Interviewer: A tryptophan in a loop marks the binding site on our target, a CDI immunity protein domain-containing protein from Morganellaceae.

The target sequence is: MSDQHINWLKNIEHYLIQNEGRDLYEVLYESLYNNKISFINFLLNASKGYGFSPSEGFGYSLDQDWNIPEDFDYVTFFLGEFESSEITPNQFVMLMQYISDAYINAFPDSKEAAERHMKTLTERYA

The starting nanobody is: QVQLQESGGGLVQPGGSLRLSCAASGTGKRVFWMGWYRQAPGKERELVASIFNPINTNYAESVEGRFTISRDNVKNTLYLQMNSLKPEDTAMYYCRDILSGSWGQGTQVTVSS

This is the structural model for those sequences.
Amino acid sequence: MSDQHINWLKNIEHYLIQNEGRDLYEVLYESLYNNKISFINFLLNASKGYGFSPSEGFGYSLDQDWNIPEDFDYVTFFLGEFESSEITPNQFVMLMQYISDAYINAFPDSKEAAERHMKTLTERYA
Amino acid sequence: QVQLQESGGGLVQPGGSLRLSCAASGTGKRVFWMGWYRQAPGKERELVASIFNPINTNYAESVEGRFTISRDNVKNTLYLQMNSLKPEDTAMYYCRDILSGSWGQGTQVTVSS
Repeated sequence: MSDQHINWLKNIEHYLIQNEGRDLYEVLYESLYNNKISFINFLLNASKGYGFSPSEGFGYSLDQDWNIPEDFDYVTFFLGEFESSEITPNQFVMLMQYISDAYINAFPDSKEAAERHMKTLTERYA
Repeated sequence: QVQLQESGGGLVQPGGSLRLSCAASGTGKRVFWMGWYRQAPGKERELVASIFNPINTNYAESVEGRFTISRDNVKNTLYLQMNSLKPEDTAMYYCRDILSGSWGQGTQVTVSS
């Protein structure tokens, strides 16, 4: 059951790994596979500048997670209570657009919500 | 260096409430990922609640529904609202900055008749 809801993401794993999206894939996979959050809510939160943590020490941060949001410069990933990697906001938006397109293909009824949140996310980091 | 100072502990009757505060400094510009832990005599320190952001919190089963973690980024302060307190909640409560691993000195909460 939960594997069907995640296969769309598994199918784009190689693309994400090759495009600086390994840590994003890991955070997203863990979050969705364990039913910690839906993809639509993951995307909605990102569009508001909030990252997500599916477990202690494991997650990623966006500008509203910083003590001083105005100083935000990189999307930061944490894998095991240590900062693992960071990518630019532009790269993050590009990856999330790719992921969102894959999600829409798997779940077409979510197209309007996904596109709305992606538009907001894109504008946030323009 | 991160510095953490807890306050708000005390003696309270069963069913009562307390609000703990943790003032943080030296946390820098980045992520404010914090938690409350507690240690009862003879036991190991355990997680009570943690907060990554307002929509991403985690609670121990024993306190869920009774305790609420929150933060004020402007004041750089972490809070724990504790309601419906039980004798089993008696412990020293510690604030922790999860990414640096820094701990506060602790504040005592005692729930007894």

How does it sit?

Designer: Numbering each chain sequentially, the binder's CDR1 lies along that tryptophan, target W66, and neighbouring N67. CDR2 covers the target's Y50 to S53 and reaches D65, while CDR3 meets target E56 and F78. All structures and outcomes here are computed predictions, plausible but unverified by measurement.

Interviewer: Binder R30 touches target W66 and N67 and pairs with E83 and E86; binder F52 rests on target G51 to S53, Y60, S61 and D65. What's the predicted binding outcome of R30E with F52E?

Designer: A reduction, with no reliable pose. Both replacements put negative charge near target carboxylates, so repulsion is likely.

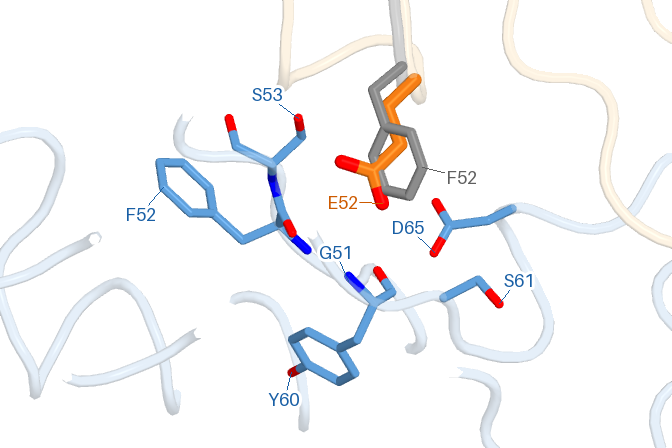
Binder F52E near target F52, Y60 and D65, with the old side chain gray, the new one orange and target residues blue. Only one of the repeated predictions is pictured each time, with dashes for its possible hydrogen bonds; the text counts only contacts that most of the models share.

Interviewer: Binder W33 covers target S53, E56 to F58 and F78. Say whether W33H, together with F52M, raises predicted binding.

Designer: It does, and this candidate becomes the running best. H33 hydrogen-bonds to the target's G57 backbone, while M52 trades target S61 for F78. Binder N58 also gains a bond to the target's S53 backbone. Slimmer side chains may let the loops settle closer.

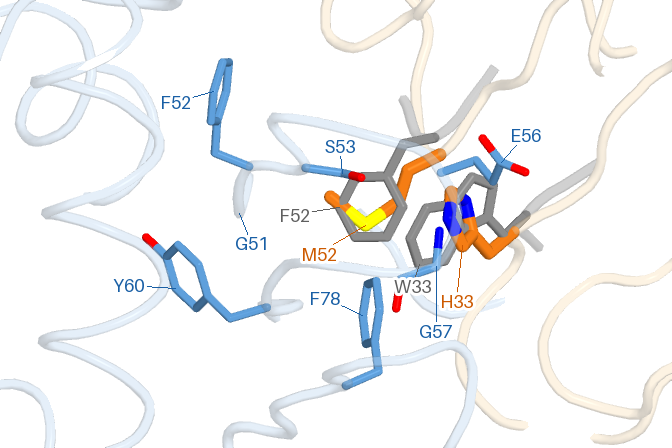
Binder F52M and W33H near target G57, Y60 and F78.

Interviewer: Binder N53 touches target Y50 and hydrogen-bonds to D65; N58 has that new backbone bond. Would the binder be expected to bind better or worse after N53I and N58P?

Designer: Much worse, without a dependable pose. Neither new side chain can hydrogen-bond, and proline may distort the backbone.

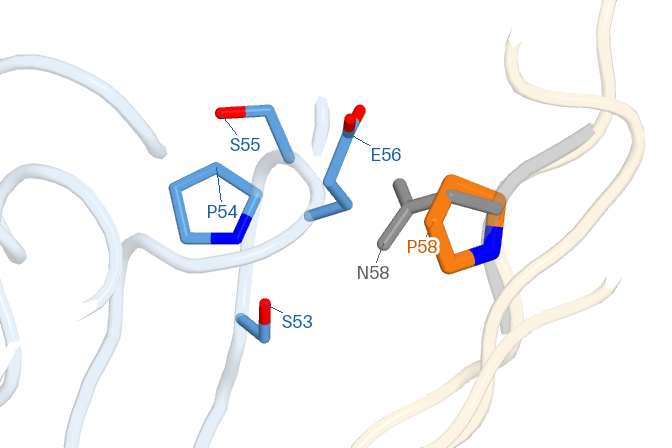
Binder N58P laid onto the earlier pose, beside target S53 to E56.

Interviewer: Binder T27 grazes target N67, and R96 now pairs with target E81. Is the T27F, R96D variant predicted to bind less or more avidly than the running best?

Designer: Less avidly. F27 rests on target N67, but D96 has no lasting contact, and binder H33 loses its backbone bond. Giving up the salt bridge may contribute.

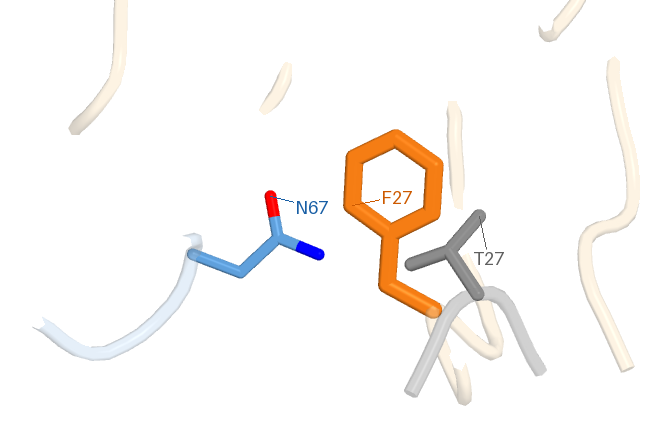
Binder T27F beside target N67.

Interviewer: Binder I55 leans on target Y50. What's the modelled outcome of I55Q with N58Y, at the asparagine that bonds to target S53?

Designer: A reduction. Neither newcomer holds a contact, and binder H33 again loses its bond. Tyrosine is probably too long to stand in for asparagine there.

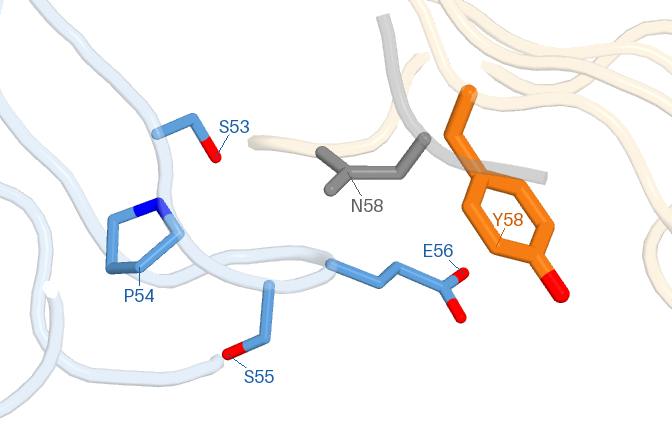
Binder N58Y near target S53 to E56.

Interviewer: Next come R30K, beside target W66 and the glutamates; M52F, over target Y60 and F78; and I55V, by target Y50. Do they raise predicted binding?

Designer: They don't; they lower it. K30 lacks the salt bridges, V55 shifts to target N45, and both binder F52 and H33 are out of touch with target F78. H33's backbone bond goes too, so the phenyl ring may unsettle its neighbour.

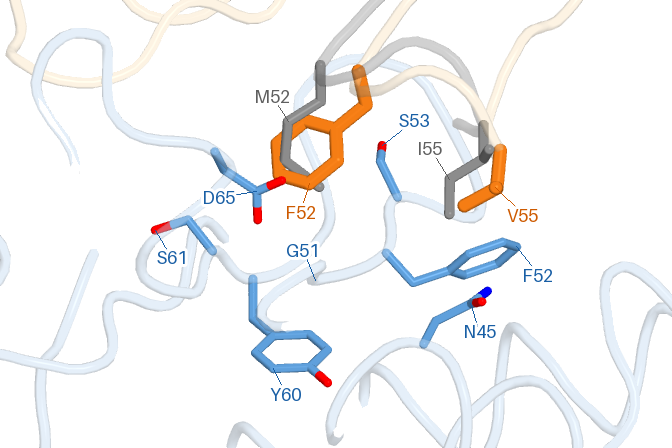
Binder M52F and I55V near target N45, Y60 and D65.

Interviewer: Binder G28 brushes target N67, and T57 has no regular partner. Should binding be better or worse after G28L and T57K, with R30K again?

Designer: Better, in the prediction, and all three carry forward. L28 still only brushes target N67, K57 stays free, and K30 keeps target W66 and a backbone bond to N67 without the salt bridges. The contacts don't explain the gain, though added positive charge could suit this acidic target.

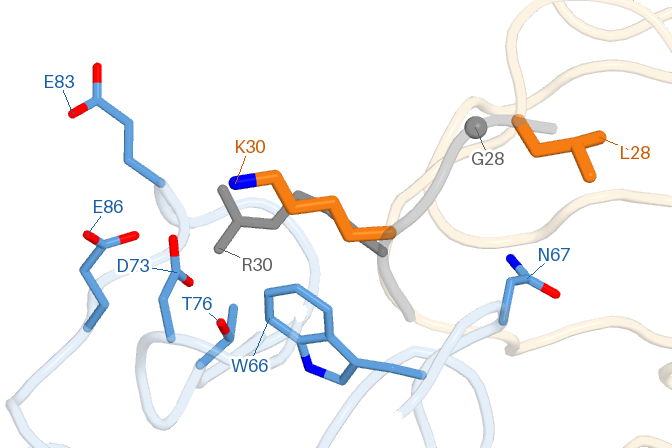
Binder R30K and G28L near target W66, N67, E83 and E86.

Interviewer: Binder F32 now touches target N67 and bonds backbone to backbone with D65. N53 also bonds to target D65, while R96 has no steady partner. Is F32R, N53D, R96S predicted to bind less or more avidly?

Designer: Far less avidly, with no trustworthy pose. An aspartate at 53 would face the target's D65, a likely repulsion.

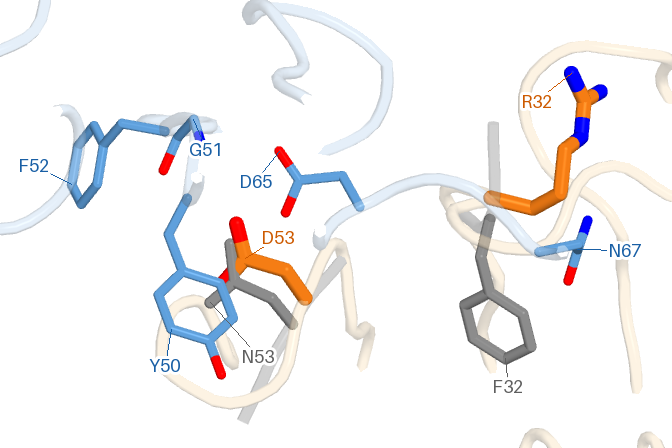
Binder N53D and F32R laid onto the earlier pose, near target Y50, D65 and N67.

Interviewer: Binder I98 lies against target E56. What's the computed outcome of I98T with N53R and R96L?

Designer: A large reduction, and the pose is uncertain. Arginine complements target D65 in charge, but may be too long for asparagine's place beside target Y50. The other replacements could also be responsible.

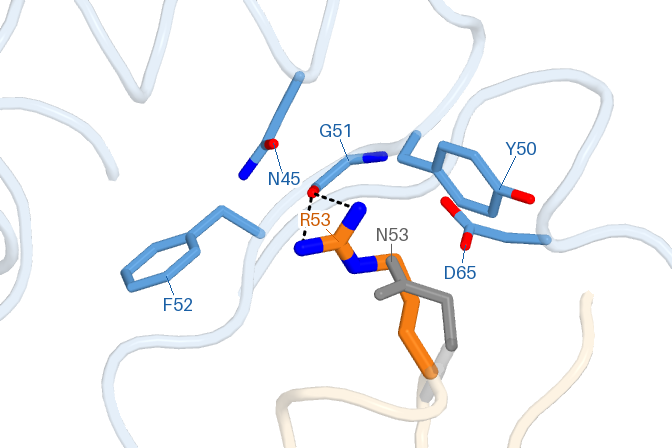
Binder N53R near target Y50, G51 and D65.

Interviewer: Binder K30 lies on target W66, F32 on N67 and L99 on F78. Say whether K30R, F32I and L99F raise predicted binding.

Designer: They don't; they lower it. R30 pairs with target D73 and E86, and F99 adds target G57. But I32 lacks the backbone bond to target D65, and binder K29 loses its own to N67. The salt bridges apparently can't offset the other changes.

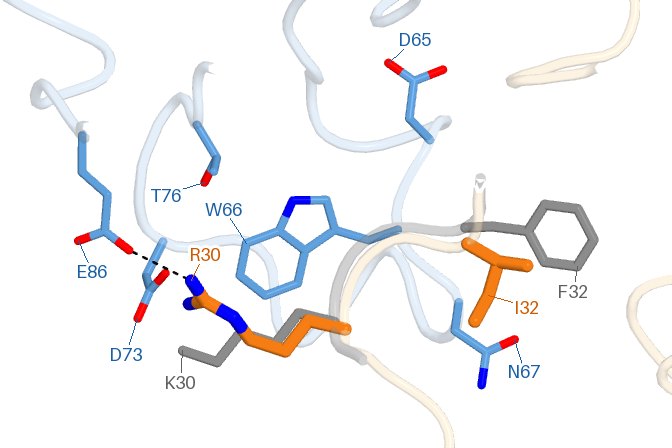
Binder K30R and F32I near target D65, N67, D73 and E86.

Interviewer: Would the modelled binding be better or worse after F32Y, beside target D65 and N67, with R96D at the unpartnered arginine?

Designer: Worse. Y32 keeps the same contacts and D96 makes none, so contacts offer no explanation. The charge reversal may be unwelcome near the target's glutamates.

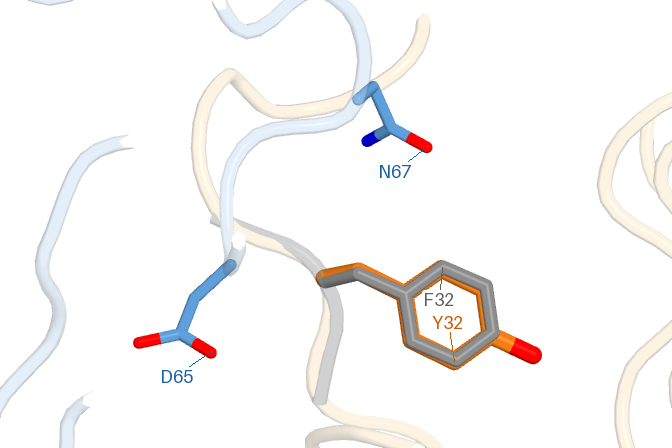
Binder F32Y beside target D65 and N67.

Interviewer: Binder V31 nestles against target S61 and W66, S50 skims target E56, and N53 still holds D65. Is V31Y, S50D, N53Q predicted to bind less or more avidly?

Designer: Far less avidly, and no clear pose emerges. Tyrosine may crowd the site, aspartate may repel target E56, and even glutamine may overreach at 53.

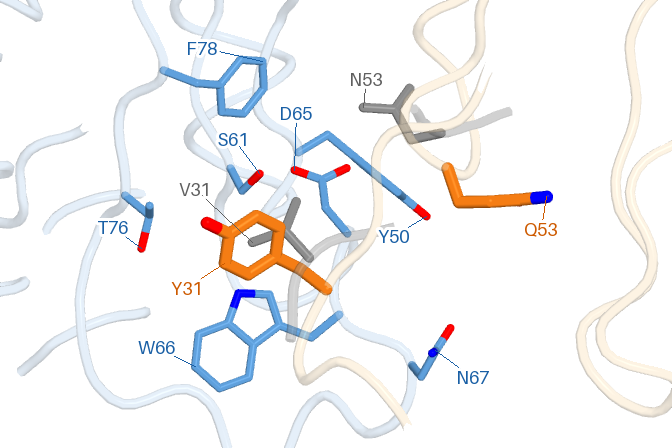
Binder V31Y and N53Q near target Y50, S61, D65 and W66.

Interviewer: What's the predicted outcome of V31I, at that same spot, with R96E and with I98V against target E56?

Designer: A large reduction. I31 adds target T76 and V98 keeps its contact, but E96 sits close to target E56. Those like charges are the likeliest cause.

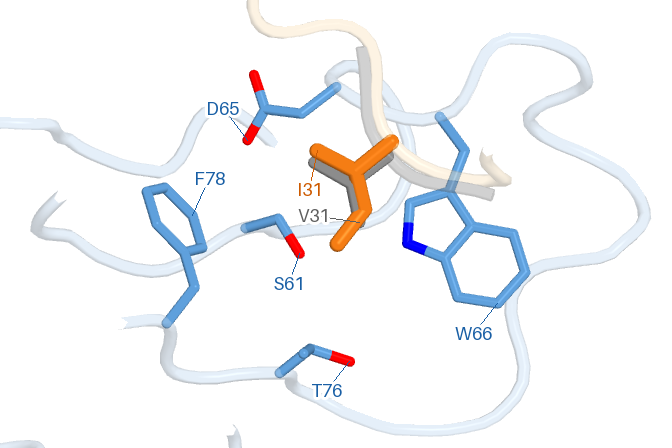
Binder V31I near target S61, W66 and T76.

Interviewer: Binder N56 rests on target F52 and S53, bonding to the latter's backbone. Say whether N56I, with R96V and with L99I by target F78, raises expected binding.

Designer: It doesn't; it lowers it sharply, leaving the pose unresolved. Isoleucine's side chain can't make that bond, and three beta-branched replacements may strain the loops.

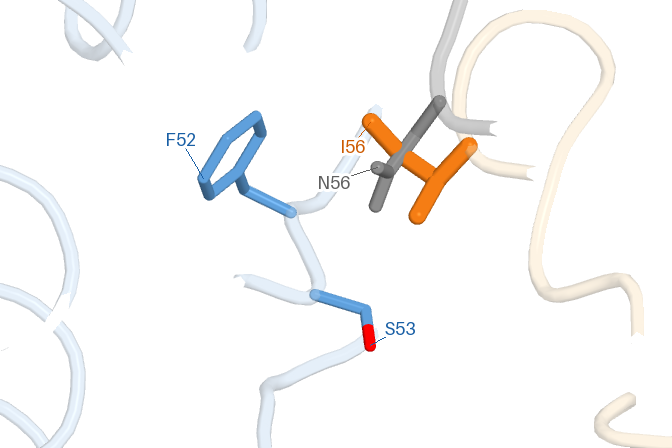
Binder N56I beside target F52 and S53.

Interviewer: Binder K30 touches target W66 and N67, and I55 touches target N45 and Y50. Would the prediction be better or worse after K30Y and I55W?

Designer: Worse. Y30 merely preserves lysine's contacts, and W55 keeps only target Y50. The rings seem to add bulk without grip, at the cost of a positive charge.

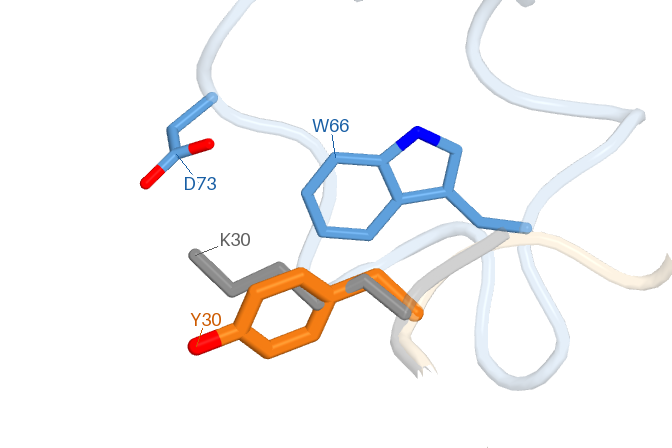
Binder K30Y near target W66 and D73.

Interviewer: Binder P54 only just reaches target Y50. With P54R, plus F32L beside target D65 and N67, is the variant predicted to bind less or more avidly?

Designer: Less avidly. R54 hydrogen-bonds to target Y50, but the backbone bonds from binder 32 and K29 disappear, as in the F32I candidate. An aromatic ring at 32 may hold CDR1 in shape.

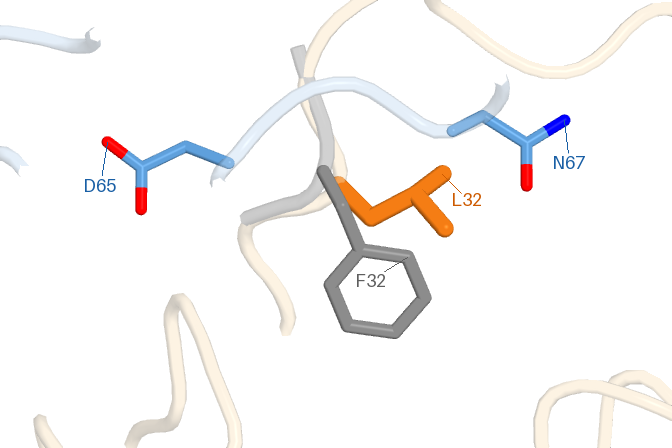
Binder F32L beside target D65 and N67.

Interviewer: Binder L28 grazes target N67, and M52 sits among target F52, Y60, D65 and F78. What's the modelled outcome of L28T with M52R?

Designer: A large reduction, with no convincing pose. This partly aromatic pocket probably accommodates a long, charged side chain poorly, despite its aspartate.

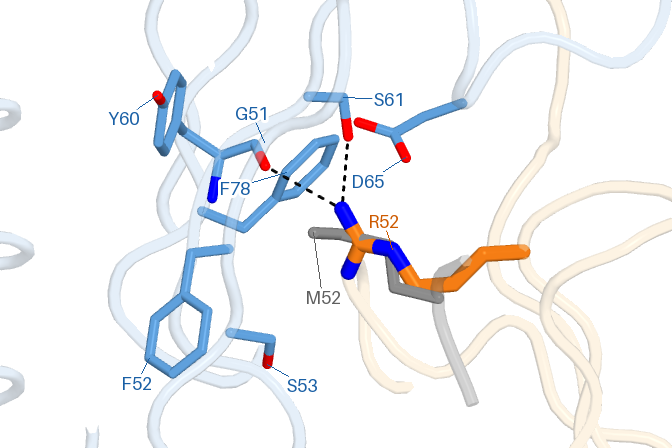
Binder M52R among target F52, Y60, D65 and F78.

Interviewer: Say whether M52H in that pocket, with I55T by target N45 and Y50, raises predicted binding.

Designer: It does, greatly, and both carry forward. H52 keeps target F52 and F78 while hydrogen-bonding to D65 and the Y60 backbone. T55 only skims target N45, and binder L28 settles onto target N67. Histidine plausibly satisfies both the aromatic and polar sides of the pocket, though it isn't tested alone.

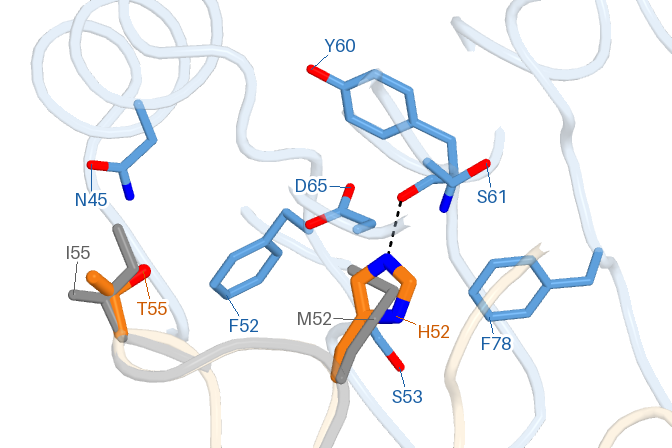
Binder M52H and I55T near target N45, Y60, D65 and F78.

Interviewer: Which design is best overall?

Designer: That one, predicted to bind far better than the start, with a confidently modelled interface. It carries G28L, R30K, W33H, F52H, I55T and T57K.

Its sequence is: QVQLQESGGGLVQPGGSLRLSCAASGTLKKVFHMGWYRQAPGKERELVASIHNPTNKNYAESVEGRFTISRDNVKNTLYLQMNSLKPEDTAMYYCRDILSGSWGQGTQVTVSS

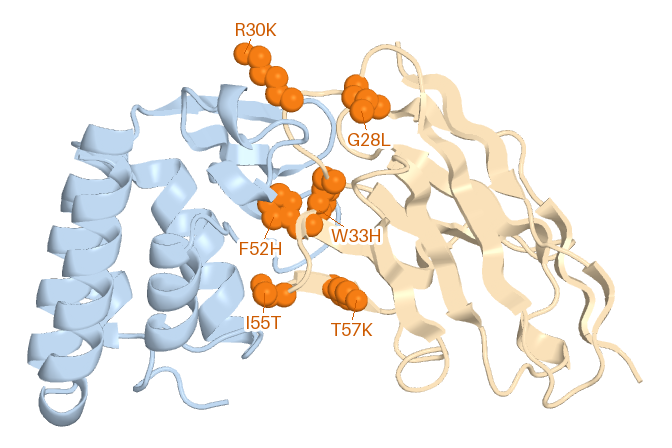
The final complex, with the target pale blue, the binder pale orange and side chains that differ from the start as orange spheres.

Interviewer: So what does this target want from a binder?

Designer: The predictions favor compact hydrogen-bonding side chains: histidine at binder 52 for target Y60 and D65, histidine at 33 for target G57, and asparagines at 53 for target D65 and at 56 and 58 for the target's S53 backbone. They also favor CDR1 backbone bonds to target D65 and N67, apparently supported by phenylalanine at 32. Binder K30 and V31 cover target W66, I98 and L99 lie against target E56 and F78, and R96 pairs with target E81.

They disfavor acids near the target's carboxylates, charged side chains at 52, aliphatic ones at 32, and any tried replacement of N53 or R96. Since every candidate combines replacements, each preference remains an inference.